# Reading a nanobody interface on ribonuclease VapC

The target is VapC, a bacterial ribonuclease, and the binder is a nanobody. Every structure and outcome here comes from computational prediction, judged at the interface, and none is measured.

Target sequence: MNSFVLGCSVAVAWLLEDERIPEADDLLDRLDDGGEAVVPGLWRLELGNVLAGAERRNRISGPGVARCLGILVRLPIVTDPHTDERALRETLELARREYLTTYDAAYLELAMRRGLALATLDRPLARAARRAGVDVLPG

Starting nanobody: DVQLQASGGGSVQAGGSLRLSCVASQNLSRFKLMGWYRQVPGSQRERVALITKLVIIYAGSVEGRFTISRDNAKNSIYLQMNNLKPEDSAVYYCRAHRGISYWGQGTQVTVSS

Co-folded model of the target and the binder:
């Protein structure tokens, strides 16, 4: 299975040099093999917030933000259309049970519903995913 | 086993250019993720450039100055380095990835002011 749920932290590791994790880069290999990076509806706002913050802190320039966006448009990132309808039902229940924010739980709910591995560098989310029987990448 | 042979390093004045080459012992078309990394003694290896079938990603510090490319006919990847600065001095390593990573032995780049 080459497709996976793409956590914001992994995308950041691809894009920002001071967040580099060589193991995260390896996941690009799965996309080259025809996999898709599946994201919840909130993902683009979350990533946009990270890029805006990085620019304000001078971690990346304005042209640097534009280049990150250019990289993303070439990747097979597909938005799951069911984040909203799940948000106050299955996602909220999962967040309460696993002591996650609903934002983090949206990634885990998506991975569970689709039967996909979850790509994340966020340790609390990774631990919750493993408890739920979801494979975590990078492994 | 895949072997990668890096070459093209050397000494150059600031503002100069170098072209690094990395030749693989097997057909490069087997590898979808390749790159150039660099390391200064006492530091972690840092990503300089990454090339996949879908994207090319550069470190911000080299963007606009360095260009990664691949030539499947010559079984090689290259790093063209222009407008070199003293902070570009490092050992440069090529990498190819297919399930596991294969690394070249490194080639030294020294940029004097």
């Amino acid at each position: 299975m080459n497709s996976f749920v793409l956590g914001c932290s992994v995308a950041v590791a691809w894009l920002l040099e001071d967040e580099r994790i060589p193991e995260a880069d390896d996941l690009l290999d799965r996309l080259d093999d025809g996999g898709e990076a599946v994201v919840p509806g909130l993902w683009r706002l979350e990533l946009g917030n990270v890029l805006a913050g990085a620019e304000r802190r001078n971690r990346i320039s304005g042209p640097g933000v534009a280049r990150c966006l250019g990289i993303l448009v070439r990747l097979p990132i597909v938005t799951d259309p069911h984040t909203d309808e799940r948000a106050l039902r299955e996602t909220l229940e999962l967040a309460r049970r696993e002591y996650l924010t609903t934002y983090d739980a949206a990634y885990l709910e998506l991975a569970m519903r689709r039967g996909l591995a979850l790509a994340t560098l966020d340790r609390p989310l990774a631990r919750a995913a493993r408890r739920a029987g979801v494979d975590v990448l990078p492994g | 086993d895949v072997q990668l042979q890096a070459s093209g390093g050397g000494s150059v004045q600031a503002g100069g250019s170098l072209r690094l080459s990395c030749v693989a012992s097997q057909n490069l078309s087997r590898f979808k993720l390749m790159g150039w990394y660099r390391q200064v003694p006492g530091s972690q290896r840092e990503r300089v450039a990454l090339i996949t079938k879908l994207v090319i990603i550069y470190a911000g510090s080299v963007e606009g100055r360095f260009t990664i490319s691949r030539d499947n006919a010559k079984n090689s990847i290259y790093l063209q380095m222009n407008n070199l600065k003293p902070e570009d001095s490092a050992v440069y390593y090529c990498r190819a990835h297919r399930g596991i990573s294969y690394w070249g032995q490194g080639t030294q780049v020294t940029v004097s002011s």

The site is mostly helical. Target D25, D26, D29, D32 and D33 form an acidic strip, beside a nonpolar patch of L28, L31, I71, L75 and P76. Numbering runs sequentially along each chain, not by an antibody scheme. All mutations are in the binder, and each variant is made from and compared with the incumbent, the best design so far.

## The CDRs and the acidic strip

Q: What does L50V do in CDR2?

A: It is predicted to bind worse. Binder L50 packs against target D25, whereas valine only grazes D25 and L28, and binder R47 also loses its packing on D25. The shorter side chain probably leaves this spot underfilled.

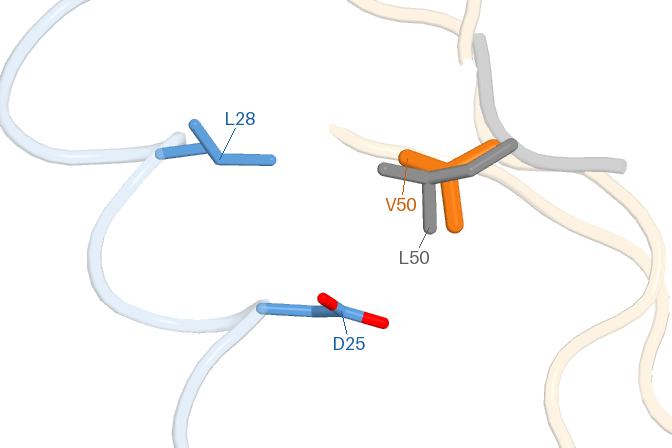
L50V beside target D25 and L28, with the old side chain gray, the new one orange and target residues blue. Each close-up shows one of several predicted models, with close polar atoms joined by dashes; some don't hold up in repeat predictions, and the text doesn't count them.

Q: How about L33V in CDR1 with Y58W in CDR2?

A: The score is essentially unchanged. Binder position 33 trades target D26 for L28 and D29, and W58 brushes target R67, where tyrosine had no steady contact. Added packing elsewhere, on target D29 and P22, brings no net gain, so the starting design stays.

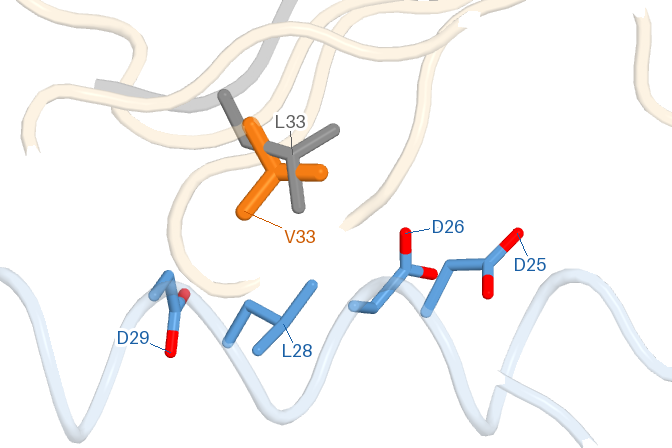
L33V with target D25, D26, L28 and D29.

Q: Suppose V55G in CDR2 accompanies R95S in CDR3?

A: The variant comes out far behind in the prediction, with no reliable pose. Binder V55 rested on target I71, R74 and L75, and binder R95 formed a salt bridge with target D26. Glycine removes the nonpolar side chain and serine the charge; either loss could be responsible.

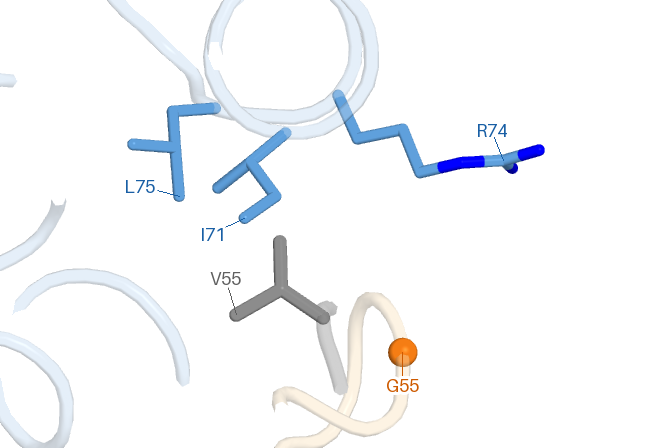
V55G with target I71, R74 and L75.

Q: What follows from K32D in CDR1 plus L54R in CDR2?

A: The pair is predicted to bind better and becomes the incumbent. Binder R54 keeps leucine's packing on target L75 and P76, hydrogen-bonds to the L31 backbone and forms a salt bridge with target D32. Arginine's long stem and charged tip seem suited to this border between nonpolar and acidic surface.

Binder position 32, meanwhile, gives up its salt bridge to target D33 and sets a negative charge near target D29, D32 and D33, while binder R98 picks up a bridge to D33. The chemistry points to R54 as the benefit, but neither mutation is tested alone.

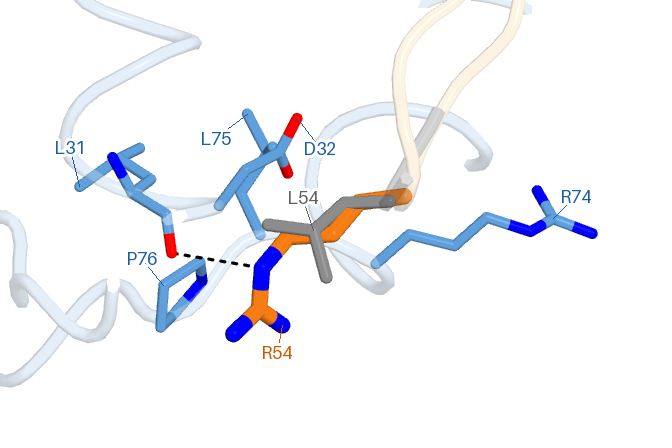
L54R with target L31, D32, R74, L75 and P76.

Q: And if L33F is combined with R54V?

A: The predicted effect is strongly negative, and the placement is uncertain. Valine cannot supply binder R54's salt bridge or side-chain hydrogen bond. Phenylalanine may also crowd a spot where binder L33 only skims the target.

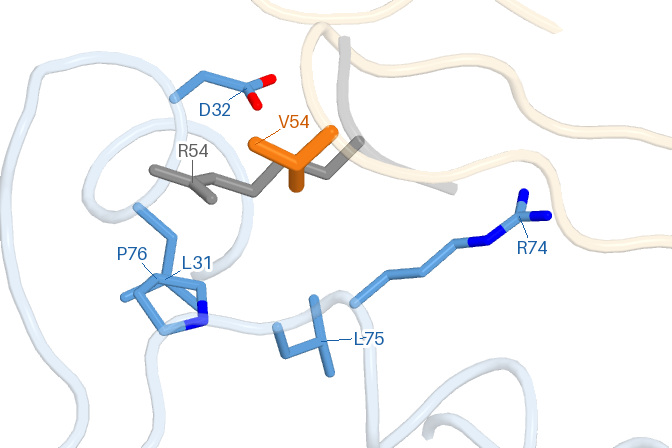
R54V with target L31, D32, R74, L75 and P76.

Q: How does L50V fare alongside G99A in CDR3?

A: It is far inferior by the score. Binder V50 again only grazes target D25, and R47 again loses packing there. A backbone hydrogen bond from binder A99 to target D29 and new packing elsewhere do not compensate, though the contacts do not explain so large a drop.

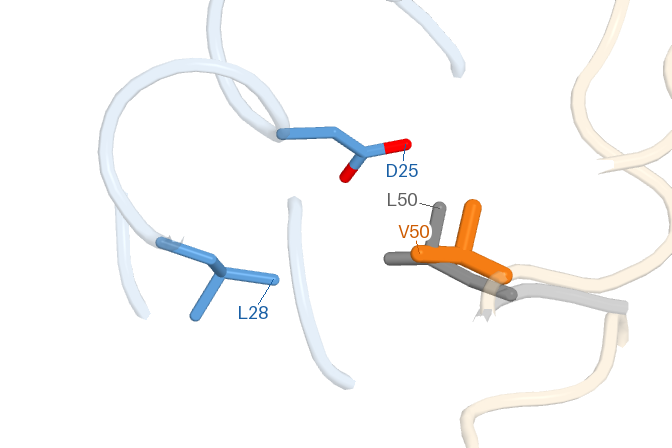
L50V with target D25 and L28.

## CDR2 and its neighbours

Q: What happens with the prolines T52P and I57P?

A: This variant is predicted to bind much worse and has no dependable pose. Binder T52 packed on target L28, and binder I57 on target I71. Proline restricts the backbone and lacks an amide hydrogen, so CDR2 may lose the shape that presents those contacts.

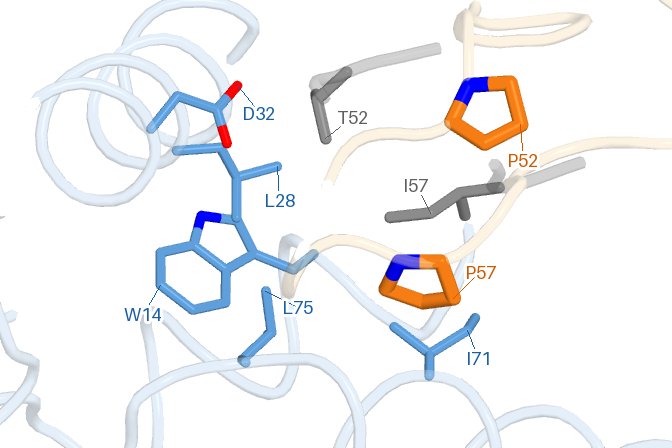
I57P and T52P laid onto the incumbent's pose, with target W14, L28, D32, I71 and L75.

Q: What about R54G with I56L?

A: They come out far behind in the prediction, without a trustworthy pose. Binder I56 merely brushed target I71, while R54 engaged target L31, D32, L75 and P76. Removing the arginine side chain is the likelier cause, though it is not isolated.

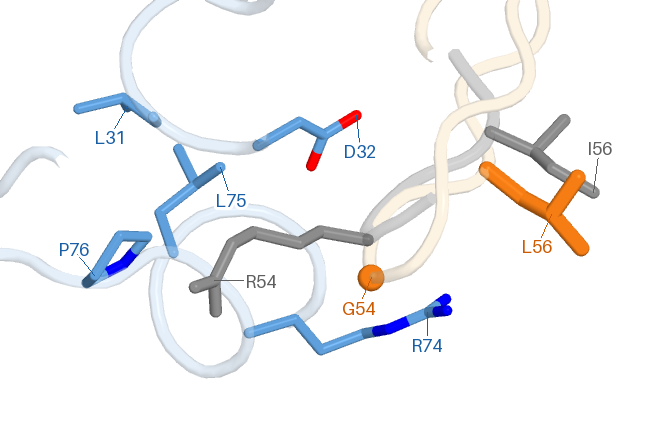
R54G and I56L with target L31, D32, R74, L75 and P76.

Q: Where do K53S and A59L leave the design?

A: It is inferior by the score. Binder S53 keeps the backbone hydrogen bond to target D32 and replaces lysine's packing with a side-chain hydrogen bond; binder L59 packs on target E17 as alanine did. Contacts with target D29 appear, but binder T52 leaves target L28 and binder R54 leaves target L75. That lost nonpolar packing may outweigh the polar gains.

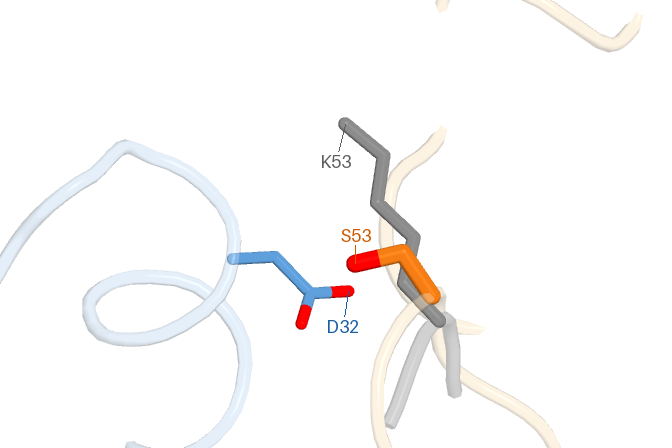
K53S with target D32.

## CDR1, CDR2 and CDR3 together

Q: What do D32V and L33E do in CDR1?

A: Their predicted effect is heavily negative, with no convincing pose. Valine removes binder D32's like charge but cannot hydrogen-bond through its side chain. Glutamate brings a new negative charge to where binder L33 skimmed target D25, D26 and D29, so repulsion is plausible.

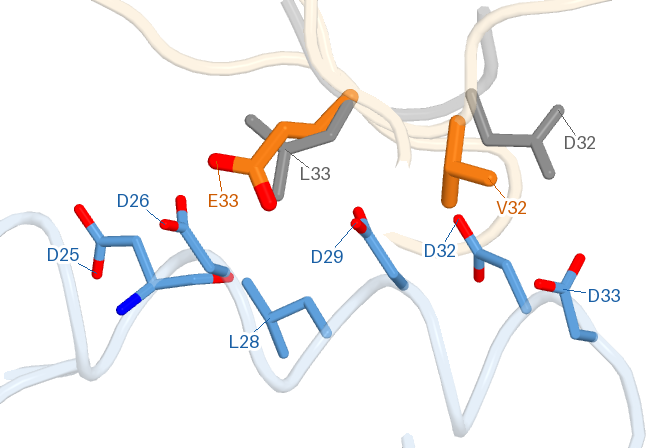
L33E and D32V with target D25, D26, L28, D29, D32 and D33.

Q: How does L33Y with I57L compare?

A: It is predicted to bind far worse, and its position is unresolved. Tyrosine may be too bulky for binder L33's lightly touching spot, as phenylalanine may be. Leucine's different branching could also disturb binder I57's fit on target I71.

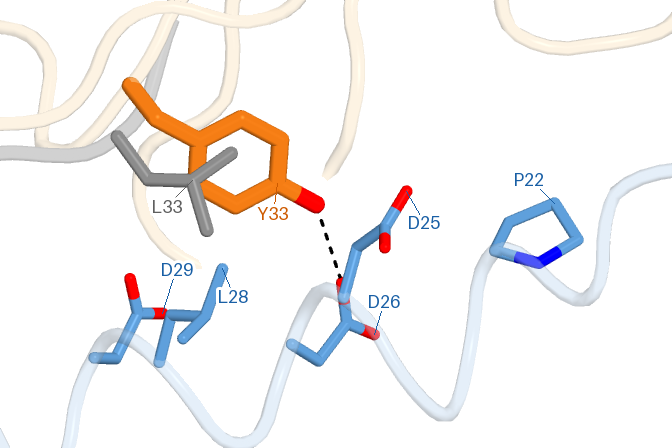
L33Y with target P22, D25, D26, L28 and D29.

Q: What if K53H is paired with R95A?

A: The result is far inferior by the score, with no settled pose. Binder K53 lay against target D32, and binder R95 bridged to target D26. Alanine and a mostly neutral histidine strip positive charge from a binder facing acidic surface, which may explain the fall.

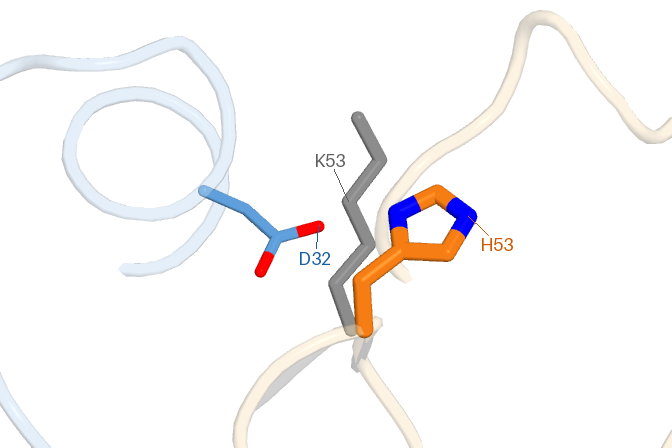
K53H with target D32.

Q: What does H97Y do alone in CDR3?

A: It comes out ahead in the prediction and is carried forward. Binder H97 packed on target D26, and tyrosine covers both D26 and D29. Binder L33 also settles on target D26, although binder R98 loses its bridge to target D33. The larger ring probably fits this stretch of helix more fully.

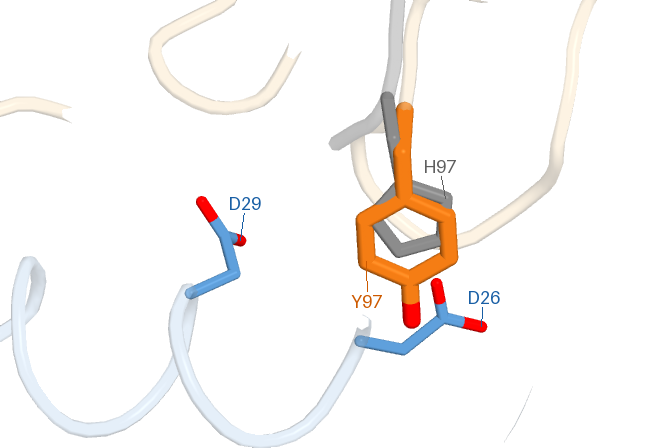
H97Y with target D26 and D29.

Q: And L50Y alone in CDR2?

A: The predicted effect is sharply negative, and no reliable pose emerges. Tyrosine may not fit where binder L50 meets target D25. Since the smaller valine also falls behind, this position appears to favor leucine's size and shape.

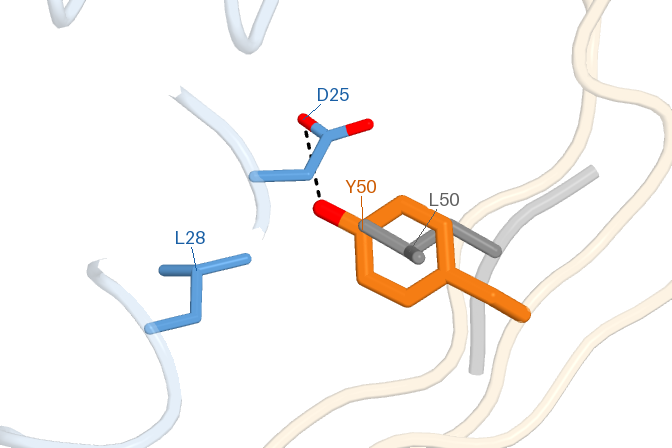
L50Y with target D25 and L28.

Q: What comes of T52F with Y97V?

A: The variant is predicted to bind much worse and cannot be placed with confidence. Phenylalanine may overfill binder T52's space against target L28, while valine lacks the ring that binder Y97 laid across target D26 and D29. Their shares cannot be separated.

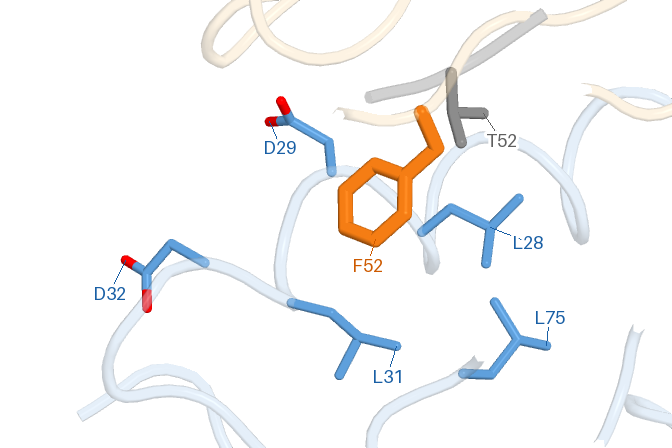
T52F with target L28, D29, L31, D32 and L75.

Q: How do L28I and D32N fare in CDR1?

A: They are superior by the score, and both join the incumbent. Binder N32 hydrogen-bonds to target D29 and D33 and packs on target D32, although binder L33 loses its packing on target D26 and D29. Asparagine keeps aspartate's size while replacing a repelling charge with a hydrogen-bond donor. Binder position 28 has no steady target contact before or after, so D32N is the likelier contributor, by inference only.

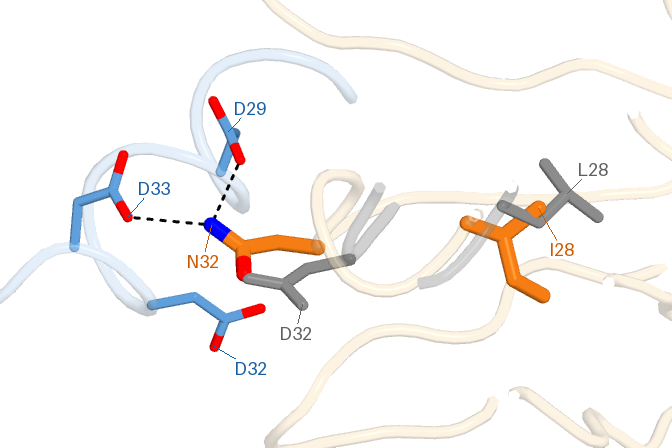
D32N and L28I with target D29, D32 and D33.

Q: What about N32S with Y97G?

A: The pair comes out far behind in the prediction. Binder S32 hydrogen-bonds to target D29 and D32 but loses asparagine's packing and its bond to D33. Binder G97 only grazes target D29, leaving D26 without the ring. New contacts from binder L33 and Y37 apparently cannot replace that coverage.

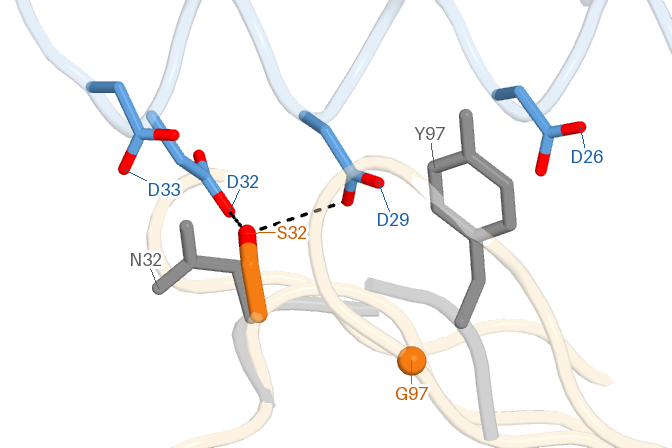
N32S and Y97G with target D26, D29, D32 and D33.

Q: What is the effect of A59V with R95L?

A: It is strongly negative in the prediction. Binder L95 has no steady target contact, so the salt bridge to target D26 disappears, and binder T52 leaves target L28. Binder V59 gains packing on target E17, and binder R45 a backbone hydrogen bond to target R20. Every variant replacing R95 falls far behind, suggesting that its bridge matters, though each carries another mutation.

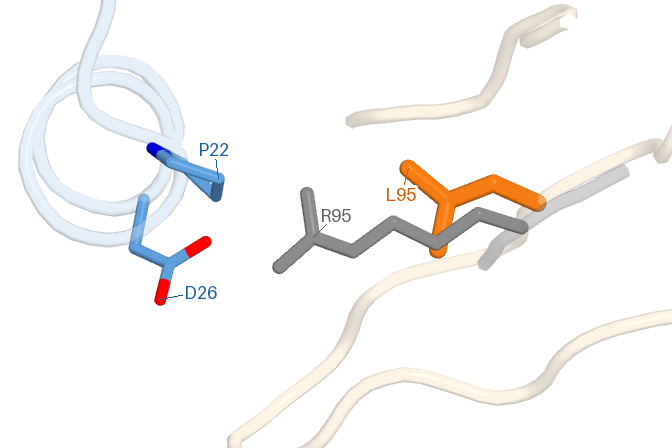
R95L with target P22 and D26.

## The whole interface

The best design carries L28I, K32N, L54R and H97Y relative to the start. It is predicted to bind far better than the starting nanobody, and its modelled interface is confident.

Final nanobody: DVQLQASGGGSVQAGGSLRLSCVASQNISRFNLMGWYRQVPGSQRERVALITKRVIIYAGSVEGRFTISRDNAKNSIYLQMNNLKPEDSAVYYCRAYRGISYWGQGTQVTVSS

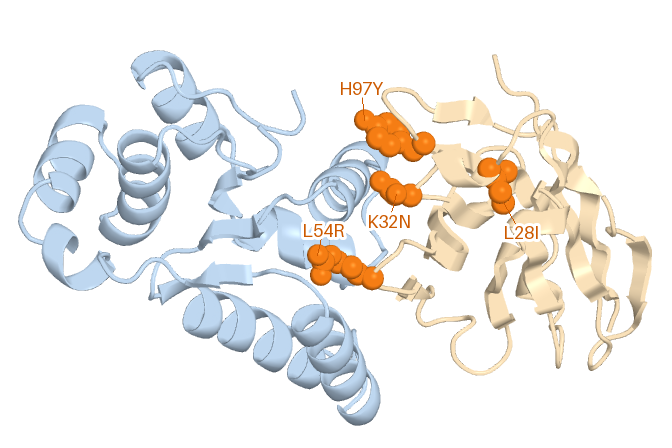
The final complex, with the target pale blue, the binder pale orange and side chains that differ from the start as orange spheres.

Along the acidic strip, the predictions favor positive charges and hydrogen-bond donors: binder R47 at target D25, R95 at D26, K53 and R54 at D32, and a neutral N32 reaching D29 and D33. They also favor an aromatic ring at binder 97, lying across target D26 and D29.

Packing appears to depend on closely matched sizes, with binder L50 on target D25, T52 on L28, V55 and I57 around I71, and R54 against L75 and P76. At the edge, binder E63 pairs with target R67, a contact no variant tests.

The predictions disfavor valine or tyrosine at binder 50. With less certainty, because the mutations come in pairs, they argue against removing R54 or R95, shrinking Y97, putting prolines in CDR2, placing aromatic rings at binder 33 or 52, and aiming acidic side chains at the target's aspartates.